Scientist: The target is an Imm33-like domain-containing protein: MQEFIEEQKLLCEEFDSAYIKVNADDEVAIAVQTLDREPIVGIRKKVEAGSKVAWYIYGGELDEGEENLFEIVTITQLLEIFPDVMPYLALEEGFRFMIDQDDYEDVWKADS

The starting nanobody, numbered sequentially like the target, is: EVQLVESGGGLVQAGGSLRLSCVASGISIEGHQLAWYRQPPGNERDWVATIRLEKKLYADSVKGRFTVSRDNAKNTLYLQMNSLEPEDTATYYCWDLDAEIWGQGTLVTVSS

Predicted structure:
Amino acid sequence: MQEFIEEQKLLCEEFDSAYIKVNADDEVAIAVQTLDREPIVGIRKKVEAGSKVAWYIYGGELDEGEENLFEIVTITQLLEIFPDVMPYLALEEGFRFMIDQDDYEDVWKADS
Amino acid sequence: EVQLVESGGGLVQAGGSLRLSCVASGISIEGHQLAWYRQPPGNERDWVATIRLEKKLYADSVKGRFTVSRDNAKNTLYLQMNSLEPEDTATYYCWDLDAEIWGQGTLVTVSS
């Protein structure tokens, strides 16, 4: 956790995002079965009333119906599953990222 | 009103080619992640191709035969489909991931 804080702040500064602290008990939605696909995509959505989940993380592109592959995990669990996404998780609502194993990185905020 | 409108579908013999267009209005597509999906008769919508900036991704079933592109000045997404097979018969939809909007679809029928 502590090893990502500086990188998270630097990314937020680089992409003009507010810094949203990432806590170990925070939850993300992740489609673990898709993580062998590239690129890895993350989307930070608005948190709706009654939900704790903002980030949705998956590999490649999803076919219709594959949204049921998302599982809710804590940040602690995410560190064991796929730590490569940790630097991006402090980006504010509306941000998206796309990364792959060839050092590809694309970060942007969706149009409002 | 934000809209995506596909065109260019039709009947074509196996081995033929078609180019689909998806014209956006009410938003600019520049900088958006855009995709083509297709829905074969009686089936779910399957992913076909994605474009973000210069990054292009293809489903294995169309790789080498289909090319996705965009023209920001015309606010248009394209899908060039070569070496068409009967299995490519479907309604083709464009999807704007950033705007979270679907087009209405254009039917492609490939006869043997």
């Amino acid at each position: 956790m502590q090893e990502f804080i500086e990188e998270q702040k630097l990314l937020c500064e680089e992409f003009d995002s507010a810094y949203i602290k990432v806590n170990a008990d925070d939850e993300v939605a992740i489609a673990v079965q898709t993580l062998d696909r590239e690129p890895i995509v993350g989307i930070r959505k608005k948190v709706e009333a009654g939900s704790k989940v903002a980030w949705y993380i998956y590999g490649g592109e999803l076919d219709e119906g594959e949204e049921n592959l998302f599982e809710i995990v804590t940040i602690t669990q995410l560190l064991e599953i796929f730590p490569d996404v940790m630097p991006y998780l402090a980006l504010e609502e509306g941000f998206r990222f796309m990364i792959d194993q060839d050092d590809y990185e694309d970060v942007w905020k969706a149009d409002s | 009103e934000v809209q995506l409108v596909e065109s260019g579908g039709g009947l074509v013999q196996a081995g033929g080619s078609l180019r689909l267009s998806c014209v956006a209005s009410g938003i600019s597509i520049e900088g958006h992640q855009l995709a083509w999906y297709r829905q074969p008769p009686g089936n779910e919508r399957d992913w076909v191709a994605t474009i973000r900036l210069e990054k292009k991704l293809y489903a294995d079933s169309v790789k080498g035969r289909f090319t996705v592109s965009r023209d920001n000045a015309k606010n248009t997404l394209y899908l060039q489909m070569n070496s068409l097979e009967p299995e490519d018969t479907a309604t083709y939809y464009c999807w704007d991931l950033d705007a979270e909007i679907w087009g209405q679809g254009t039917l492609v029928t490939v006869s043997s």

Colleague: Every structure and effect on binding here is computed, not measured.

Scientist: What does G31A+H32D+L53I do, in the binder's CDR1 and CDR2?

Colleague: The starting design has no reliable placement on the target, so the old residues have no assignable partners. Predicted binding is essentially unchanged. The variant's placement is also uncertain, and the starting design stays.

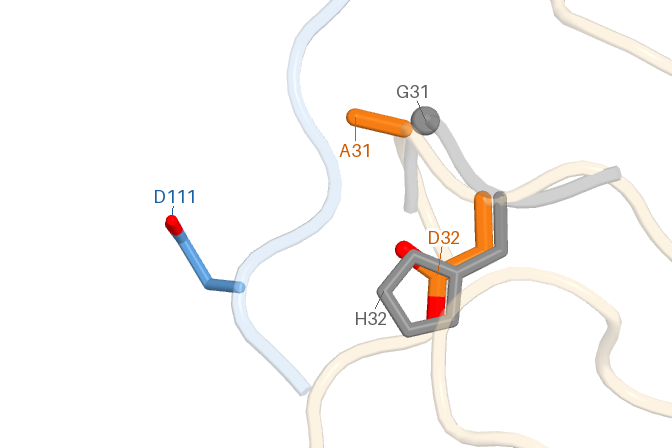
Binder substitutions H32D and G31A with target Asp111; old side chains are gray, new ones orange and target residues blue. Each close-up shows one of several predicted models, with close polar atoms joined by dashes; the text counts only contacts that most of the models share.

Scientist: What about D98N, in CDR3?

Colleague: Binder Asp98 likewise has no known partner yet, and the variant ranks worse. It removes a negative charge, but without a dependable pose, contacts cannot explain the result.

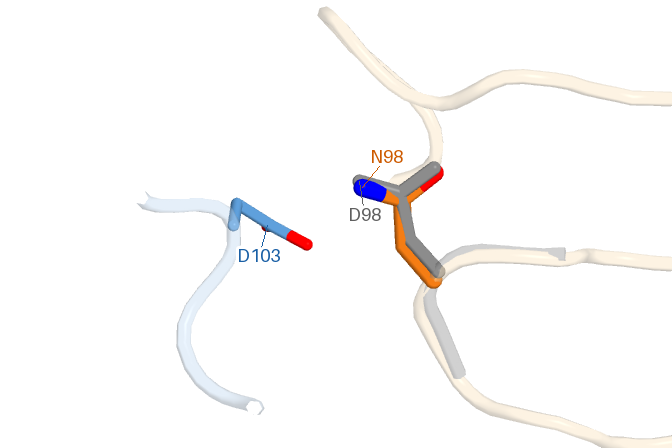
D98N with target Asp103, the old binder overlaid on the new pose.

Scientist: And K55L, in CDR2?

Colleague: What binder Lys55 touches is unresolved. Predicted binding is reduced. Trading its charge for a hydrophobic side chain leaves the pose unsettled, so the cause is unclear.

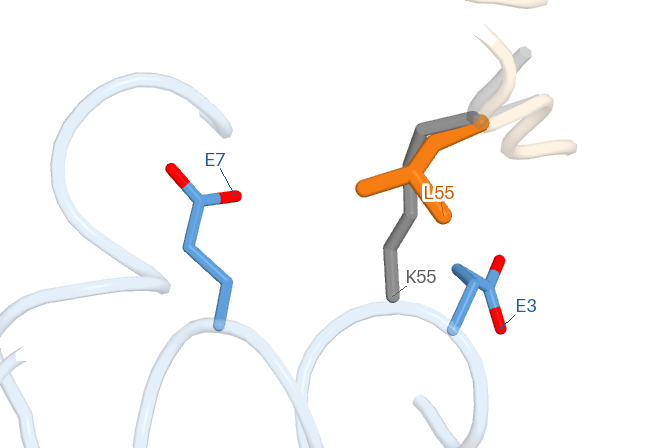
K55L with target Glu3 and Glu7, the old binder overlaid on the new pose.

Scientist: How does L53Y fare, in the same loop?

Colleague: Binder Leu53 has no trustworthy contacts either. The larger, aromatic tyrosine is expected to reduce affinity, again with no reliable pose to explain why. The starting design remains the best so far.

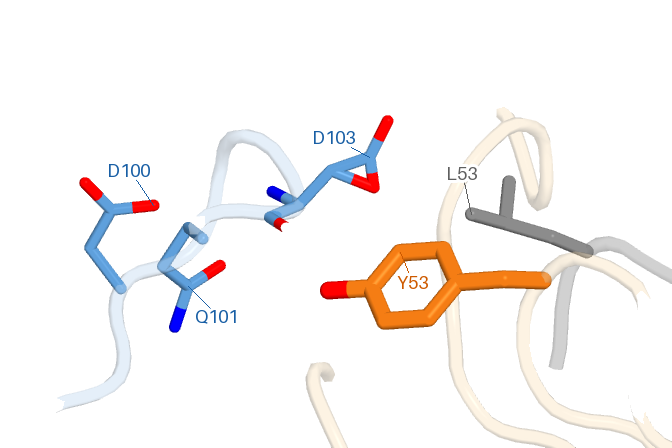
L53Y with target Asp100, Gln101 and Asp103, the old binder overlaid on the new pose.

Scientist: What happens with S28T+Q33Y+K55L, across CDR1 and CDR2?

Colleague: None of the old residues has a defined partner. This variant ranks better and becomes the best design so far. Binder Tyr33 hydrogen-bonds to target Glu61 and lies against the target's Glu61, Met98 and Trp108. Binder Leu55 also meets that methionine, while Thr28 makes no lasting contact. A ring with a hydroxyl plausibly suits this partly hydrophobic, partly acidic patch, but the gain belongs to the three substitutions together.

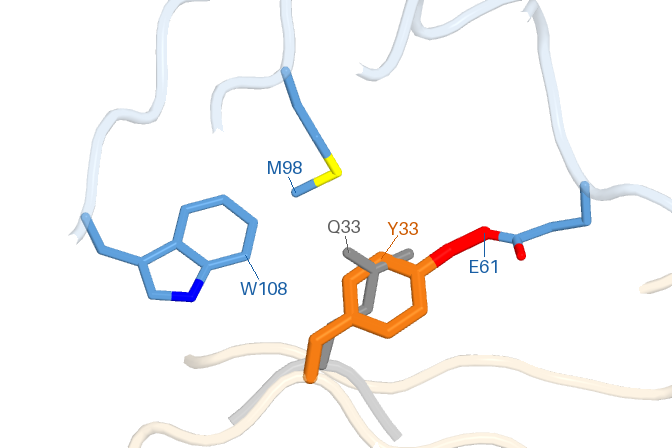
Q33Y with target Glu61, Met98 and Trp108.

Scientist: Building on that, what does L97N do in CDR3?

Colleague: Binder Leu97 rests against target Ile43. Predicted binding is greatly improved, and the substitution is kept. Asn97 hydrogen-bonds to target Arg96, including through its backbone. Binder Tyr33 gains a hydrogen bond to target Tyr58, and binder Thr50 now meets target Glu61. Meanwhile, binder Tyr37 loses its bond to the target's Leu62 backbone, and binder Leu55 eases off target Met98. A polar residue beside the arginine probably lets the interface settle more favorably.

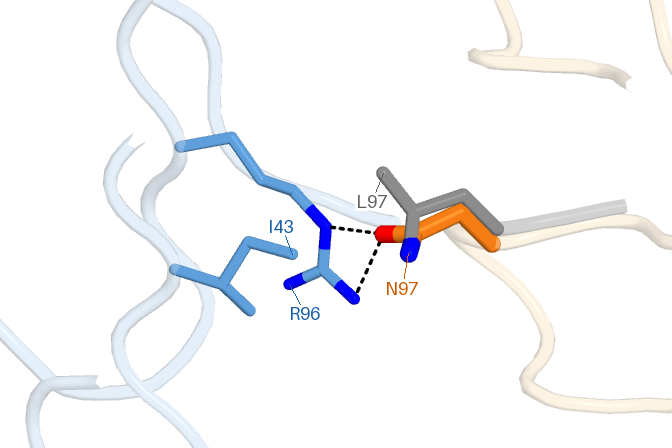
L97N with target Ile43 and Arg96.

Scientist: What about L55I?

Colleague: Binder Leu55 only grazes target Pro39, Met98 and Tyr104. The variant ranks far worse. Ile55 sits against target Tyr104, but binder Arg52 loses its packing with target Met98, and binder Glu44 its hydrogen bond to the target's Gly65 backbone. Branching nearer the backbone may shift CDR2 and disturb contacts beyond it.

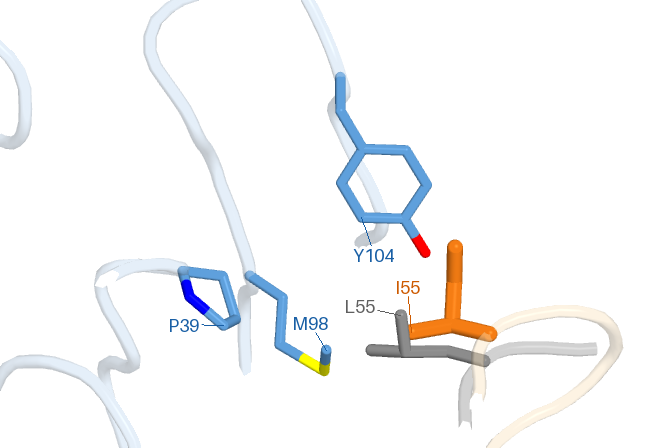
L55I with target Pro39, Met98 and Tyr104.

Scientist: And H32R, in CDR1?

Colleague: Binder His32 hydrogen-bonds to target Asp111. Arginine is expected to enhance affinity, giving a new best design so far. Arg32 forms a salt bridge with that aspartate, which likely suits its reach and positive charge. Salt bridges also appear from binder Arg45 to target Glu64 and from binder Asp98 to target Arg96, and binder Tyr37 regains its bond to target Leu62.

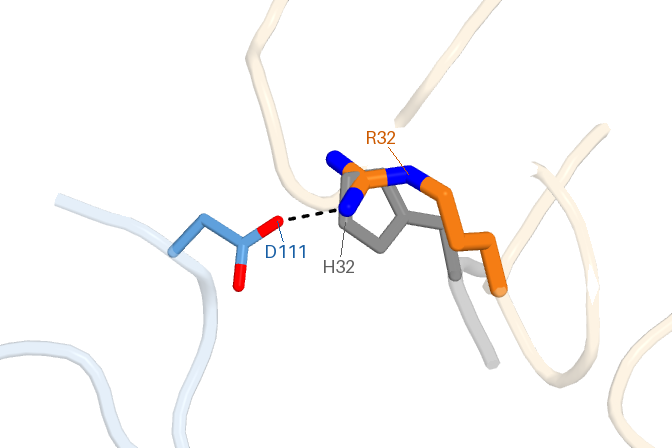
H32R with target Asp111.

Scientist: What does R32N do at that position?

Colleague: It replaces the arginine paired with target Asp111, and predicted binding is reduced. Asn32 finds no stable partner, and the bridge from binder Arg45 to target Glu64 disappears too. Asparagine is probably too short, and it lacks the complementary charge. Arg32 stays.

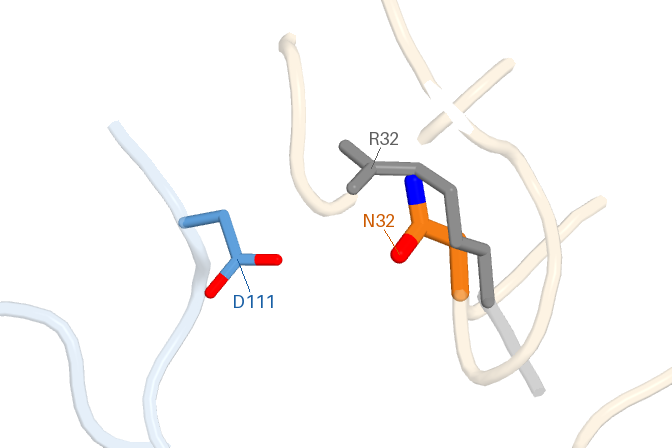
R32N with target Asp111.

Scientist: How about Y33V, next door?

Colleague: Binder Tyr33 nestles against target Val41, Glu61, Met98 and Trp108, and hydrogen-bonds to target Tyr58 and Glu61. With valine the design ranks far worse and can no longer be placed reliably. A small aliphatic side chain presumably neither fills that space nor replaces the hydroxyl's bonds.

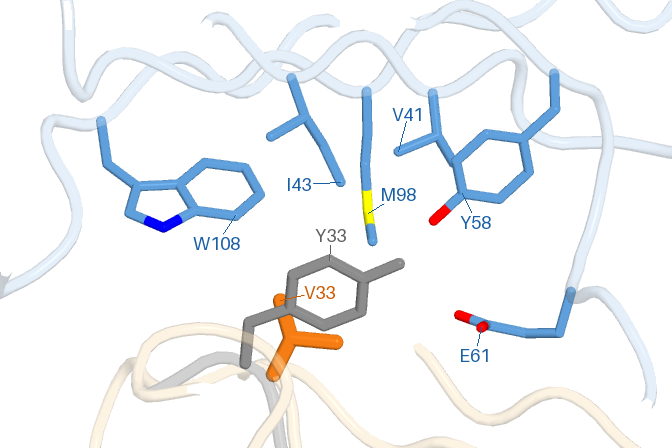
Y33V with target Val41, Ile43, Tyr58, Glu61, Met98 and Trp108.

Scientist: What comes of R32Y+Y33H+N97D?

Colleague: Binder Arg32 pairs with target Asp111, binder Tyr33 occupies the patch around target Met98, and binder Asn97 bonds through its backbone to target Arg96. Predicted binding is sharply reduced, and the pose becomes uncertain. Losing both the salt bridge and the tyrosine's contacts is a plausible cause, though the individual effects cannot be separated.

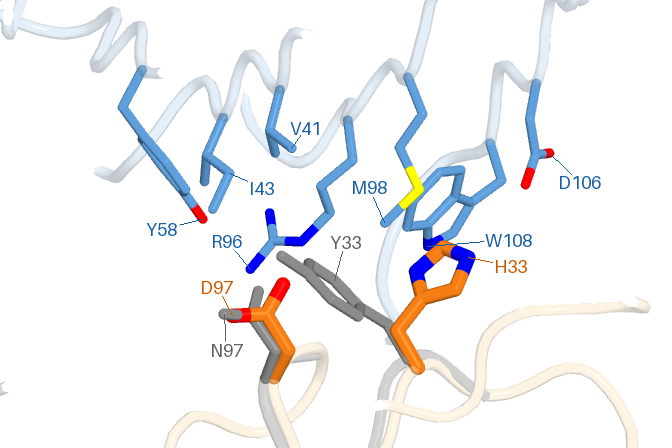
Y33H and N97D overlaid on the earlier pose, with target Tyr58, Arg96, Met98 and Trp108 among the residues drawn.

Scientist: And L55T?

Colleague: Binder Leu55 has its light contact with target Pro39, Met98 and Tyr104. Threonine ranks worse, although it hydrogen-bonds to target Tyr104. That bond may not repay the cost of taking polar groups out of water, but the contacts alone do not explain the drop.

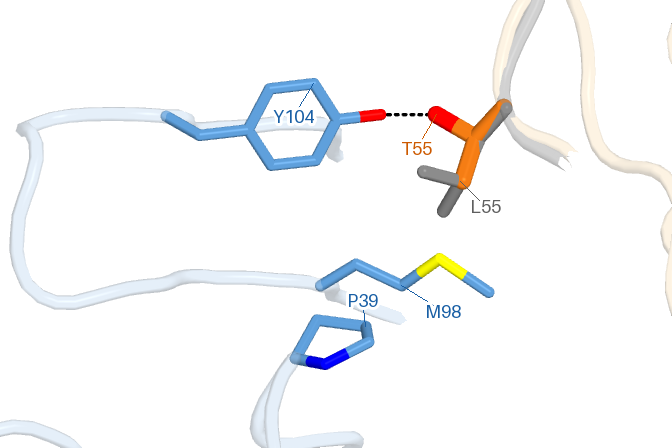
L55T with target Pro39, Met98 and Tyr104.

Scientist: What about R32N+L53F+L57A?

Colleague: Binder Arg32 bridges to target Asp111; in CDR2, Leu53 brushes target Asp106 and Leu57 leans on target Pro39. The combination is expected to reduce affinity greatly, and no dependable pose remains. R32N is already unfavorable alone, and the CDR2 substitutions may add to that by removing packing or introducing awkward bulk.

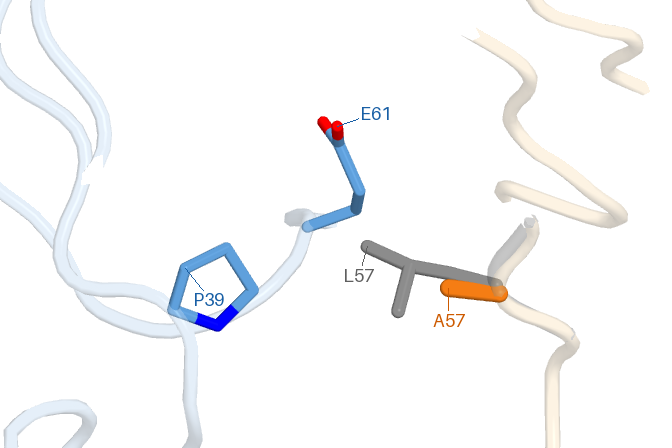
L57A overlaid on the earlier pose, with target Pro39 and Glu61.

Scientist: How does D98E fare?

Colleague: Binder Asp98 now makes a salt bridge with target Arg96, a hydrogen bond to target Trp108 and packing contact with target Ala110. The variant ranks far worse. Glu98 keeps the latter two, but lies against the arginine without bridging to it. Binder Glu100 switches its salt bridge from target Arg96 to target Lys45, and binder Tyr33 leaves target Val41. The charge is the same, so the extra methylene probably spoils the geometry.

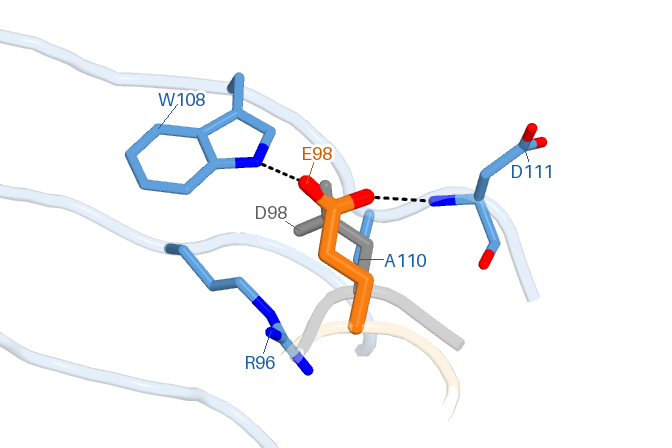
D98E with target Arg96, Trp108, Ala110 and Asp111.

Scientist: What does R32Y+Y33L+L57I do?

Colleague: The old residues engage the target at Asp111, the patch around Met98, and Pro39, respectively. Predicted binding is much reduced, with no clear placement for the binder. Leucine at 33 is hydrophobic but lacks the ring and hydroxyl, which may matter, although the other two substitutions could share the blame.

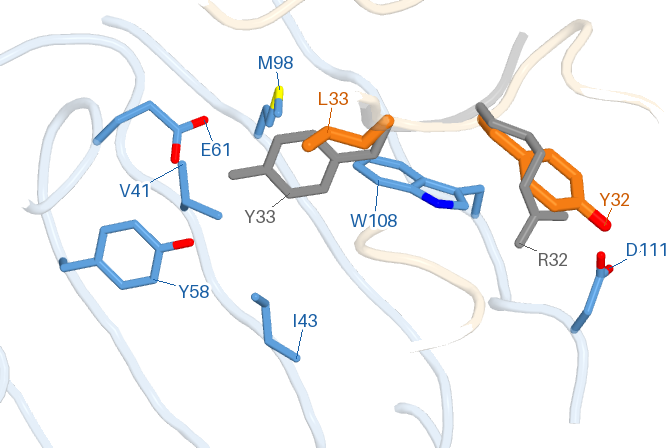
Y33L and R32Y overlaid on the earlier pose, with target residues including Tyr58, Glu61, Met98, Trp108 and Asp111.

Scientist: And L55F?

Colleague: Binder Leu55 skims target Pro39, Met98 and Tyr104. Phenylalanine is expected to reduce affinity. Its ring settles on target Pro39, while binder Leu57 loses that contact and binder Glu100 loses its bridge to target Arg96. The larger side chain seems to displace a neighbor instead of adding to the interface.

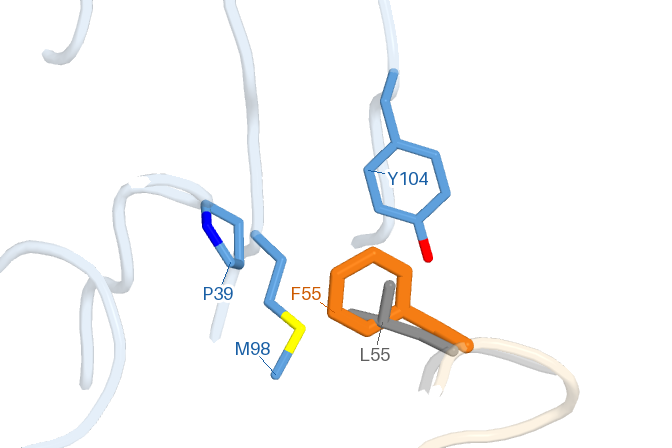
L55F with target Pro39, Met98 and Tyr104.

Scientist: What happens with L57Y?

Colleague: Binder Leu57 rests on target Pro39. This variant ranks far worse. Tyr57 keeps that contact, reaches target Glu38 and hydrogen-bonds to target Asp100. New packing also joins binder Glu44 to target Glu64 and binder Leu55 to target Tyr104. However, the binder's Arg45 and Glu100 lose their salt bridges, and its Glu44 loses the bond to target Gly65. Accommodating the ring may shift the binder at the expense of more valuable polar contacts.

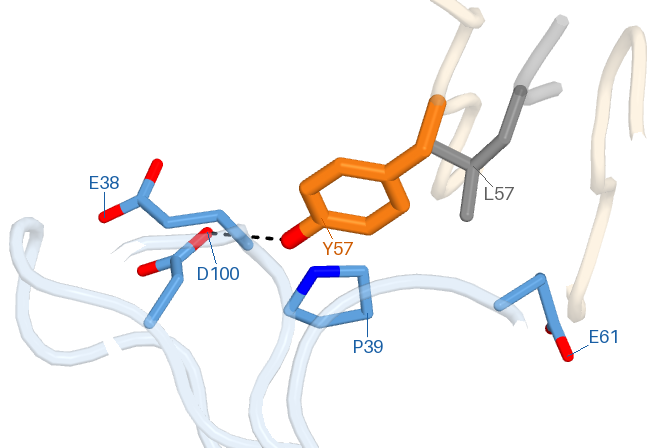
L57Y with target Glu38, Pro39, Glu61 and Asp100.

Scientist: How about I27L+T50V+L55Q?

Colleague: Binder Ile27, in CDR1, has no consistent target contact. In CDR2, Thr50 touches and hydrogen-bonds to target Glu61, and Leu55 makes its glancing contacts. Predicted binding is reduced. Leu27 remains unengaged, Val50 keeps the packing without the bond, and Gln55 meets target Tyr104. The binder's Tyr37 and Trp47 gain hydrogen bonds to target Glu61, but its Tyr33 slips off target Val41. Losing the threonine hydroxyl may contribute, though this variant does not isolate it.

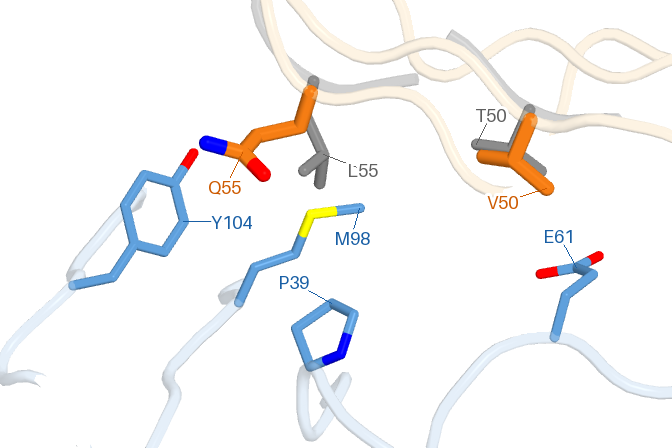
L55Q and T50V with target Pro39, Glu61, Met98 and Tyr104.

Scientist: What about R32H+T50I+E100H?

Colleague: Binder Arg32 and CDR3's Glu100 form salt bridges with target Asp111 and Arg96, respectively, and binder Thr50 bonds to target Glu61. The variant ranks far worse, and its pose is unresolved. Weakening polar contacts in all three loops at once is a likely reason.

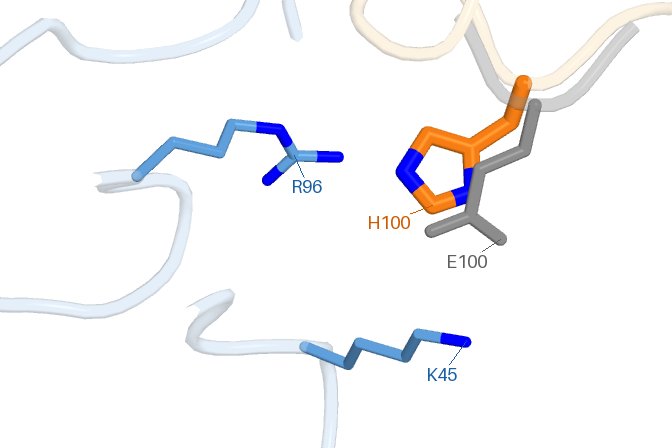
E100H overlaid on the earlier pose, with target Lys45 and Arg96.

Scientist: Which design is best overall?

Colleague: The one carrying S28T+H32R+Q33Y+K55L+L97N, which ranks far better than the start and has a confidently predicted interface: EVQLVESGGGLVQAGGSLRLSCVASGITIEGRYLAWYRQPPGNERDWVATIRLELKLYADSVKGRFTVSRDNAKNTLYLQMNSLEPEDTATYYCWDNDAEIWGQGTLVTVSS

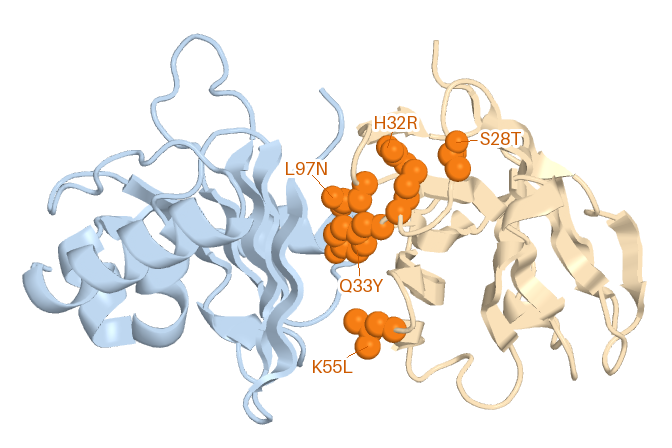
The whole final complex, with the target pale blue, the binder pale orange and side chains that differ from the start as orange spheres.

Scientist: So what does this target want from a binder?

Colleague: The predictions favor tyrosine at binder position 33, with its ring against the target's Val41, Met98 and Trp108 and hydrogen bonds to the target's Tyr58 and Glu61. Around it they favor complementary charges: arginine at 32 for target Asp111, and the short aspartate at 98 for target Arg96. Asparagine is strongly preferred to leucine at 97, and it joins binder Glu100 in engaging that same arginine.

In the modelled CDR2, Thr50 bonds to target Glu61, Arg52 bridges to target Asp106, and Leu57 covers target Pro39. Leucine at 55 outranks isoleucine, threonine and phenylalanine despite its light contact, although introducing it alone into the starting design is unfavorable. The binder's framework residues Tyr37 and Glu44 through Trp47 line the target from Glu61 to Gly65, but no variant tests them.

The predictions argue against shrinking position 33 to valine, putting a short neutral residue at 32, lengthening the acid at 98, or adding aromatic bulk at 55 or 57. A new local contact is a poor guide when it costs salt bridges elsewhere.